# Mutating a nanobody against a cyanobacterial repeat protein

The target is a tetratricopeptide repeat-containing protein from Cyanophyceae.

Target sequence: DAEPLYIQALEMTKRLLGDEHPSVATSLNNLAALYDSQGRYSEAEPLYIQALTMRKHFLGDEHPSVATSLNNLAELYRSQGRYSDAEPLYIQSLDMIKRLLGDKHPAVATCLNNLALLYDSQGRYSEAEPLYIQALTM

Starting nanobody, numbered sequentially like the target: QVQLQESGGGLVQAGGSLRLSCAASGSTSSINMMGWYRQAPGKQRELVAVIFEGSTIYADSVKGRFTISRDNAKNTVYLQMDSLRPEDTAVYYCNAMSLGRYWYDYWGQGTQVTVSS

Computed backbone of the complex, before any changes:
Amino acid sequence: DAEPLYIQALEMTKRLLGDEHPSVATSLNNLAALYDSQGRYSEAEPLYIQALTMRKHFLGDEHPSVATSLNNLAELYRSQGRYSDAEPLYIQSLDMIKRLLGDKHPAVATCLNNLALLYDSQGRYSEAEPLYIQALTM
Amino acid sequence: QVQLQESGGGLVQAGGSLRLSCAASGSTSSINMMGWYRQAPGKQRELVAVIFEGSTIYADSVKGRFTISRDNAKNTVYLQMDSLRPEDTAVYYCNAMSLGRYWYDYWGQGTQVTVSS
Repeated sequence: DAEPLYIQALEMTKRLLGDEHPSVATSLNNLAALYDSQGRYSEAEPLYIQALTMRKHFLGDEHPSVATSLNNLAELYRSQGRYSDAEPLYIQSLDMIKRLLGDKHPAVATCLNNLALLYDSQGRYSEAEPLYIQALTM
Repeated sequence: QVQLQESGGGLVQAGGSLRLSCAASGSTSSINMMGWYRQAPGKQRELVAVIFEGSTIYADSVKGRFTISRDNAKNTVYLQMDSLRPEDTAVYYCNAMSLGRYWYDYWGQGTQVTVSS
């Protein structure tokens, strides 16, 4: 069972490095992703939000870790059918990765696939298809 | 759970070279991108170089001087830093990412590189 180990790691990181250290945000994101993968959405959401808020505060609004948090929170919302909440977060993550790492960076293709999946989940196939094709040809 | 261990930092004179190493351990099978970032005092962490499936991207300020490479068998990424300048002085951080539907990022503790004139 991985959950106790993640919780132990989170508490140790807080104790050693302080509650507002960037490593705490990484631990929160990873614990949230574990809960999310188990369908434990209500437990994951506050952890993702906390990680995102901390990352913006300590690393700045334009940072790959912020884009990571945006992507994961968007996927949490998409998985729950909360498409209107997810879409702007995927778009923010995509635009941020393009600005920071360039239009041809592999993370851009991943963002396009995820945004396409959002549209696909809603039956918006005409919007999804070009994004899937763009990601494939990168 | 992935742990990253950097090594190879230190003090070097301008014009010199250093090679940074970062070994990844733990559940590394999903790691598909590794790279190096740096942070000088009072500045935000900035990209130096990343490698994904053999493709590399470098910050403009280091192109032609730094080379990133990866040994997949050892799950280790290297940064060869040549023609070092005082403005390269920073803490260098190793980064590993798993890029898929969910993203995971992992960061090392950092290693200090100091370039004196």

All structures and effects described here are computed predictions of the interface, not measurements.

## M97->Y, R101->Q, Y102->H

What follows from changing these CDR3 residues together? They are predicted to be tolerated, and the starting design remains the baseline. Q101 replaces arginine's salt bridge to target E75 with a hydrogen bond, while H102 keeps tyrosine's hydrogen bond to target D36. Y97 gains contact with target P64 and S65, perhaps offsetting the lost charge pair.

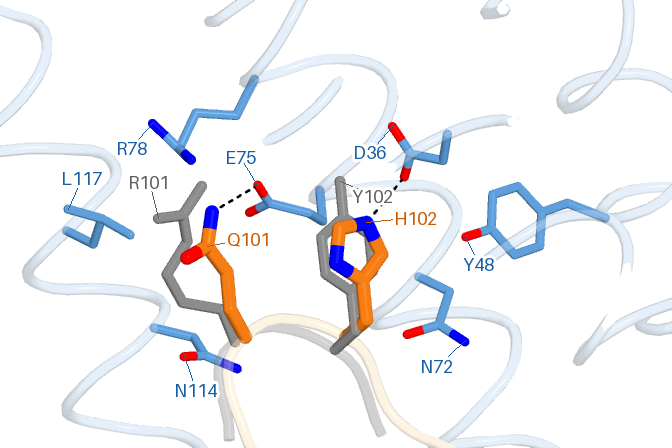
R101->Q and Y102->H near target D36, E75 and L117, with old side chains gray, new ones orange and target residues blue. Dashes in these pictures mark polar contacts in a single prediction; the discussion ignores those that don't recur across predictions.

## L99->Y, Y102->R, D105->E

How does this CDR3 combination fare? Predicted affinity increases, making it the baseline. R102 forms salt bridges with target D36 and E75, an acidic patch that plausibly suits a cation better than tyrosine. Y99 extends leucine's contact with target A107 to H105, and E105 preserves the salt bridge to target R55. No mutation can be credited alone.

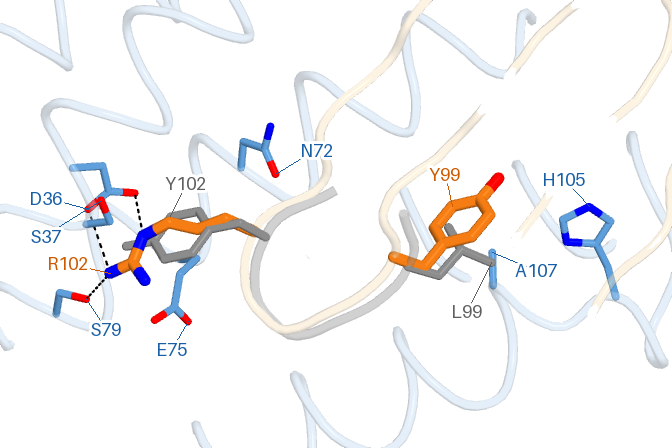
Y102->R and L99->Y with target D36, E75, H105 and A107.

## F52->S, I57->V, S98->K

What about smaller CDR2 residues and a lysine in CDR3? Predicted affinity holds steady, and the baseline stays. Where phenylalanine rested on target P106, S52 adds a hydrogen bond to target H105. Binder position 57 shifts from target H105 to L101, while position 98 has no lasting contact before or after.

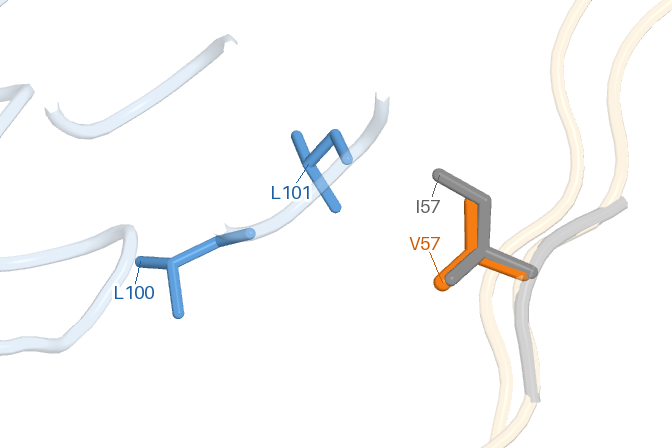
I57->V near target L100 and L101, with the old binder laid onto the new pose.

## R102->F, Y106->N

Can CDR3 take phenylalanine at 102 and asparagine at 106? The pair is predicted to be damaging. F102 lies against target A33, D36 and S37 but cannot form arginine's salt bridges, a likely cost. N106 also loses tyrosine's hydrogen bond to target Y6.

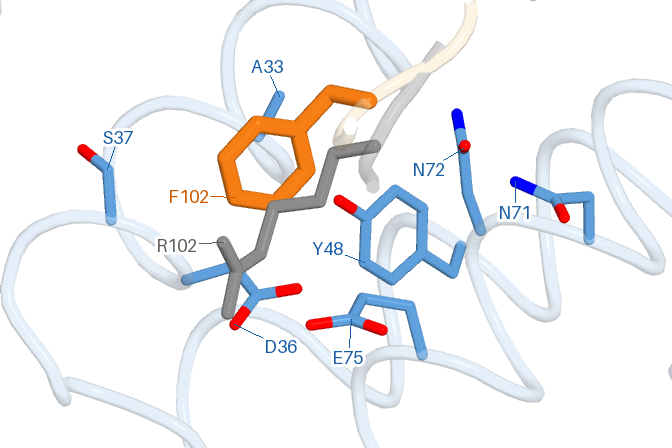
R102->F among target A33, D36, S37 and E75.

## F52->H, Y104->S

What if these CDR2 and CDR3 aromatics become more polar? Predicted affinity decreases. H52 still sits on target P106, but S104 only grazes the helix where tyrosine covered target N30 and A33 and hydrogen-bonded to the backbone. Serine may be too short to engage this surface.

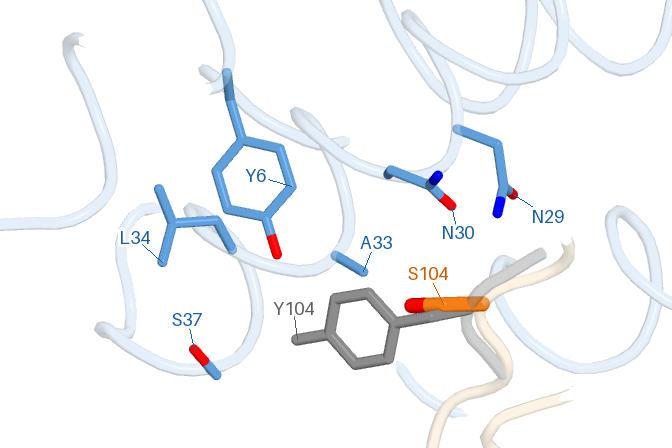
Y104->S beside target N29, N30 and A33.

## T28->I, F52->S, I57->V

How do the smaller CDR2 residues do alongside a CDR1 mutation? Predicted affinity increases sharply, and this becomes the baseline. S52 trades packing on target P106 for a hydrogen bond to H105. V57 and binder M33 settle against the hydrophobic target L101, and framework residues Y37 and Q44 reach target H63 and L59.

The same CDR2 pair made no predicted difference alongside S98->K. Neither position 28 nor 98 holds a steady contact, so their contacts do not explain the gap.

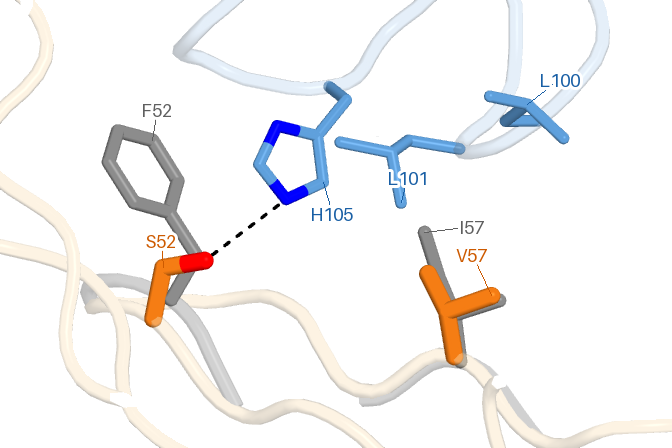
I57->V and F52->S near target L101 and H105, with the old binder laid onto the new pose.

## S52->T, Y99->R, E105->Y

Does the interface accommodate these CDR2 and CDR3 mutations? They are predicted to be severely damaging. No reliable pose emerges, so the new contacts are unknown. Tyrosine cannot reproduce E105's salt bridge to target R55, and arginine may poorly replace Y99's ring on target P106 and A107, but both explanations are tentative.

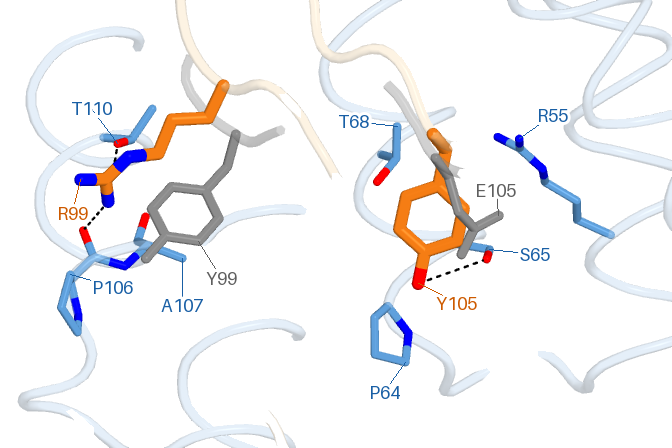
E105->Y and Y99->R with target R55, S65, P106 and A107.

## I31->L, V57->Y, E105->D

What comes of one mutation in each CDR? Predicted affinity decreases steeply. L31, like isoleucine, stays off the target, Y57 reaches target L100 as well as L101, and D105 retains the bonds to target R55 and S65. Binder R45 and M97, however, lose target H63 and P64. The bulkier ring or shorter acid may alter how the nanobody sits.

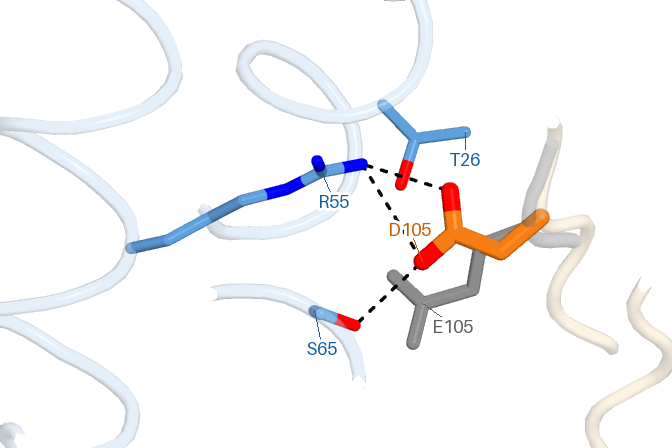
E105->D beside target T26, R55 and S65.

## G100->S, R102->S, Y104->F

How does CDR3 respond to serines and a phenylalanine? Predicted affinity decreases in this round. S100 keeps the backbone hydrogen bond to target N114, and F104 still covers target A33. S102 gives up the salt bridge to target D36, the likeliest cost.

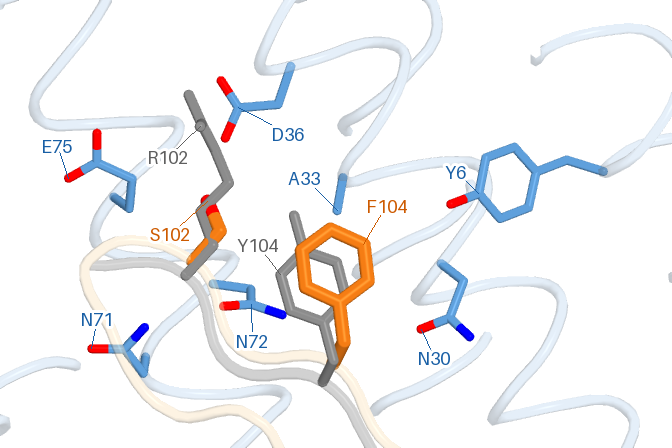
R102->S and Y104->F near target N30, A33, D36 and E75.

## V50->I, V57->M, Y104->H

What do larger CDR2 residues bring, together with histidine in CDR3? The set is predicted to be highly damaging. H104 stays on target A33, but I50 and M57 meet target H105 instead of L101. Binder M33 also leaves L101, and binder Y37 loses target H63 and P64, suggesting that the added bulk displaces this face.

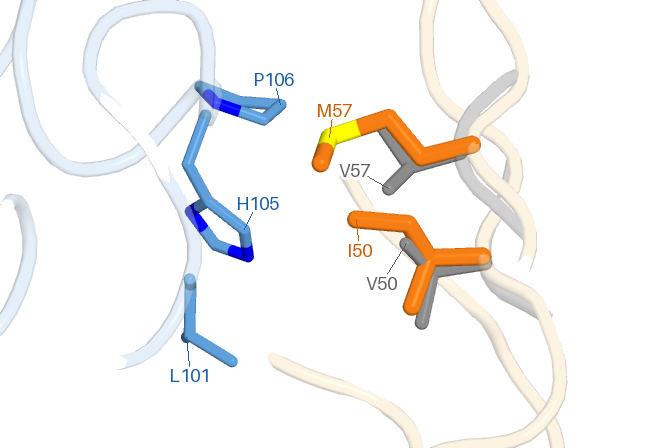
V57->M and V50->I near target L101, H105 and P106, with the old binder laid onto the new pose.

## M97->E, Y104->S, E105->D

Do these polar CDR3 residues suit the target? Predicted affinity decreases greatly. E97 exchanges methionine's packing on target P64 for a hydrogen bond to T68, and S104 leaves target A33. D105 still pairs with target R55, but binder R45 and S52 lose their hydrogen bonds. Lost nonpolar packing may contribute.

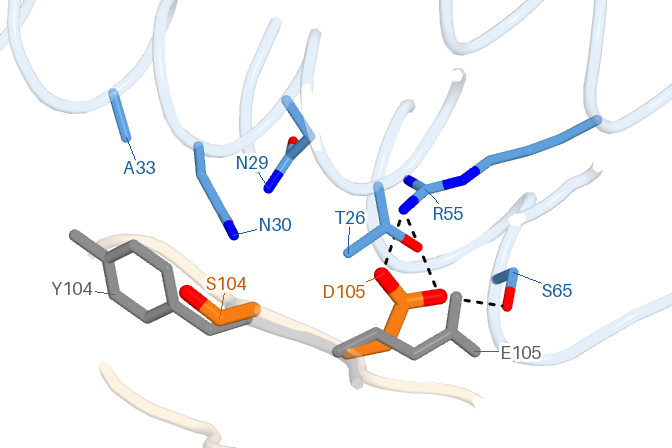
E105->D and Y104->S with target N29, A33, R55 and S65.

## V57->Y, S98->K, Y99->F

What happens with new aromatics in CDR2 and CDR3, plus a lysine? The combination is predicted to be strongly damaging. Y57 again reaches target L100, and K98 finds no partner. F99 touches target A107 and T110 but lacks tyrosine's contacts with H105 and P106. Either that loss or the bulk at 57 could be responsible.

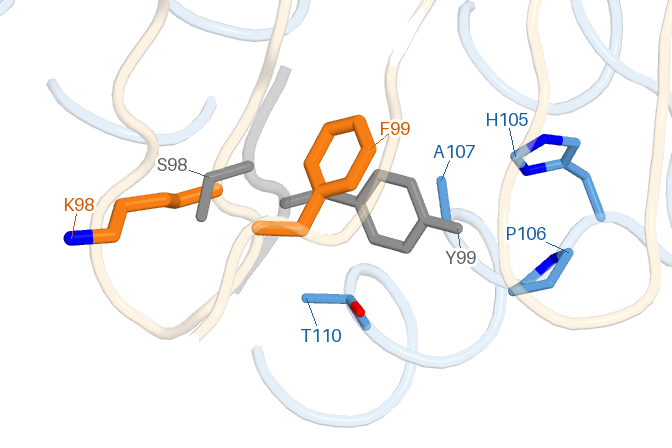
Y99->F and S98->K near target H105, P106, A107 and T110.

## S52->F, Y104->L, E105->D

What if the original residues return at 52 and 105, with leucine at 104? Predicted affinity decreases markedly. F52 packs against target P106 but cannot hydrogen-bond to H105, and L104 meets target N30 in place of A33. As in the other E105->D rounds, the salt bridge survives while binder R45 loses its bond to target H63, hinting that the acid's length affects framework placement.

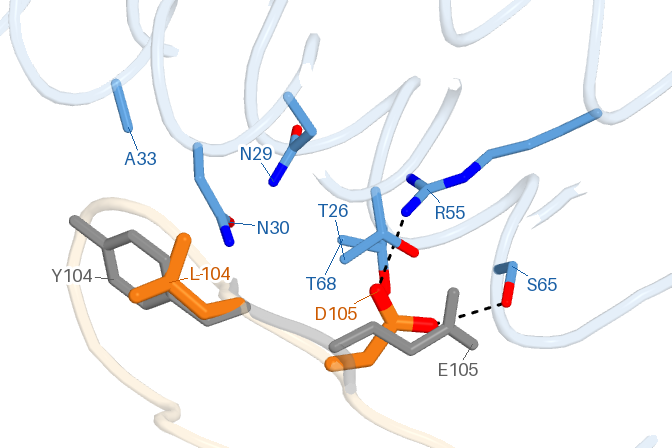
E105->D and Y104->L with target N30, A33, R55 and S65.

## R101->I, W103->H, E105->Q

How does the middle of CDR3 take these mutations? They are predicted to be very damaging. H103 retains target T68 and N71 but loses I97, T110 and C111, which tryptophan's larger ring reached. Neutral Q105 forfeits the salt bridge to target R55, and I101 loses target L117. Any of these could contribute.

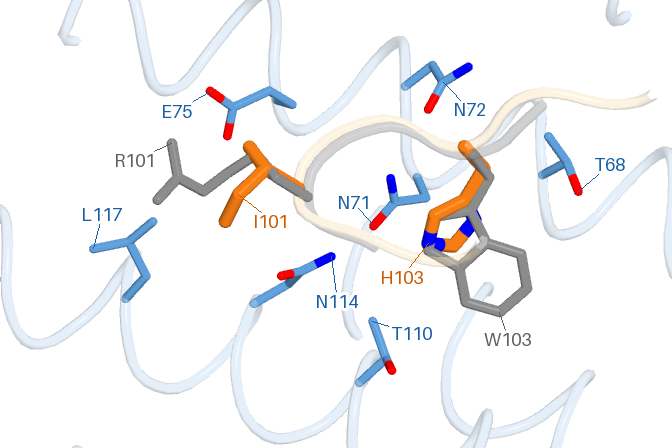
W103->H and R101->I among target T68, N71, E75, T110 and L117.

## Y104->N, Y106->D

What is the effect of making these CDR3 tyrosines small and polar? The pair is predicted to be advantageous and becomes the baseline. N104 swaps packing on target A33 for a hydrogen bond to N29, while D106, like the tyrosine before it, only brushes the target. Asparagine's amide may supply a match that serine and the bulkier residues missed, though it is never tested alone.

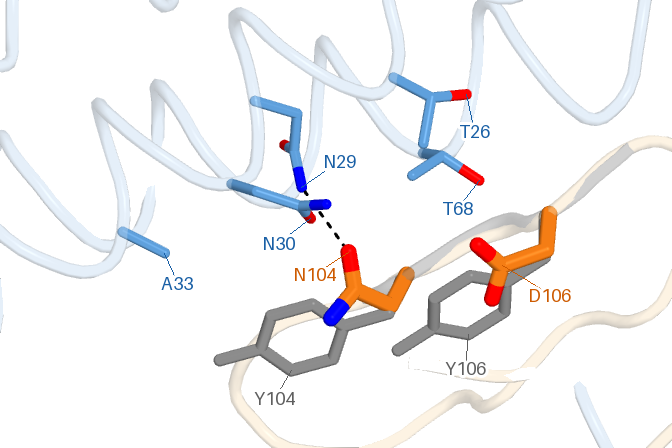
Y104->N and Y106->D near target T26, N29, N30 and A33.

## Y99->Q, R101->Y

What if CDR3 carries its tyrosine at 101 instead of 99? Predicted affinity decreases. Q99 makes only glancing contact where the ring lay across target P106, A107 and T110. Y101 keeps the backbone bond to target N71 but leaves E75. Reduced packing at either position is a plausible cause.

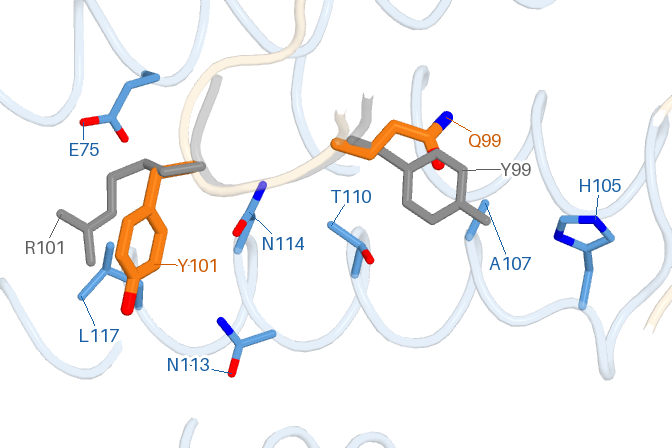
R101->Y and Y99->Q with target E75, A107, T110 and L117.

## V57->T, Y99->L, D106->Y

How does threonine in CDR2 combine with restoring the original CDR3 residues at 99 and 106? Predicted affinity decreases substantially. T57 stays on target L101 and adds a hydrogen bond to its backbone, but L99 keeps only target A107. Y106 finds no steady partner, and binder N104 loses its bond to target N29. These CDR3 losses may outweigh the new bond.

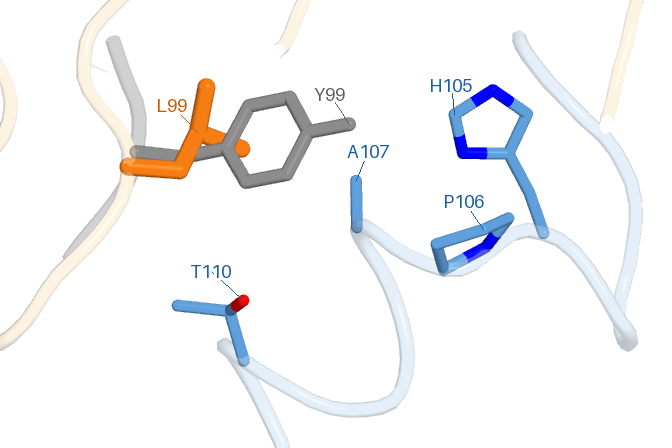
Y99->L beside target H105, P106, A107 and T110.

## The resulting design and what the target favors

The best design overall carries T28->I, F52->S, I57->V, L99->Y, Y102->R, Y104->N, D105->E and Y106->D. Its modelled interface is confident, and its predicted affinity is far above that of the start.

Final sequence: QVQLQESGGGLVQAGGSLRLSCAASGSISSINMMGWYRQAPGKQRELVAVISEGSTVYADSVKGRFTISRDNAKNTVYLQMDSLRPEDTAVYYCNAMSYGRRWNEDWGQGTQVTVSS

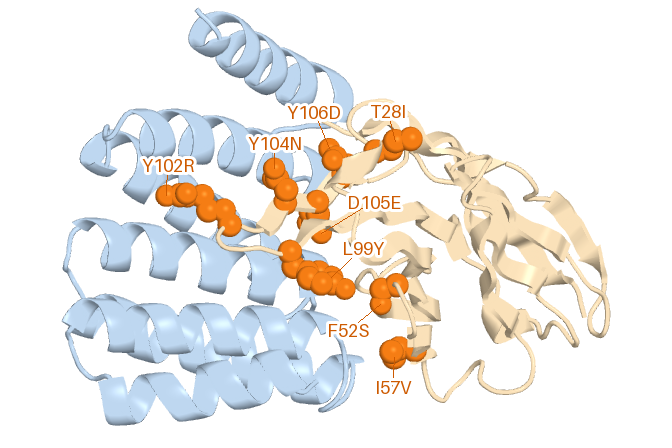
The whole final complex, with the target pale blue, the binder pale orange and side chains that differ from the start as orange spheres.

Because mutations arrive in groups, these preferences are inferences. The predictions favor a CDR3 with a large aromatic, W103, against target T68, N71, I97, T110 and C111, and tyrosine at 99 across target P106, A107 and T110. They favor arginine at 102 for target D36, glutamate at 105 for target R55 and S65, and asparagine at 104 for target N29, paired with aspartate at 106. Binder positions 100, 101 and 103 add backbone hydrogen bonds to target N114, N71 and N72.

Outside CDR3, they favor a small hydrogen-bonding residue at 52 for target H105, and compact, nonpolar V57 joining M33 on target L101. Framework residues Y37, Q44, R45 and W107, together with M97, cover target P22 and the stretch from H57 to P64.

The predictions argue against bulky residues at binder position 57, losing the positive charge of R102, shortening or neutralizing E105, shrinking W103 and replacing Y99. A new local hydrogen bond is not enough to raise predicted affinity when contacts elsewhere come apart.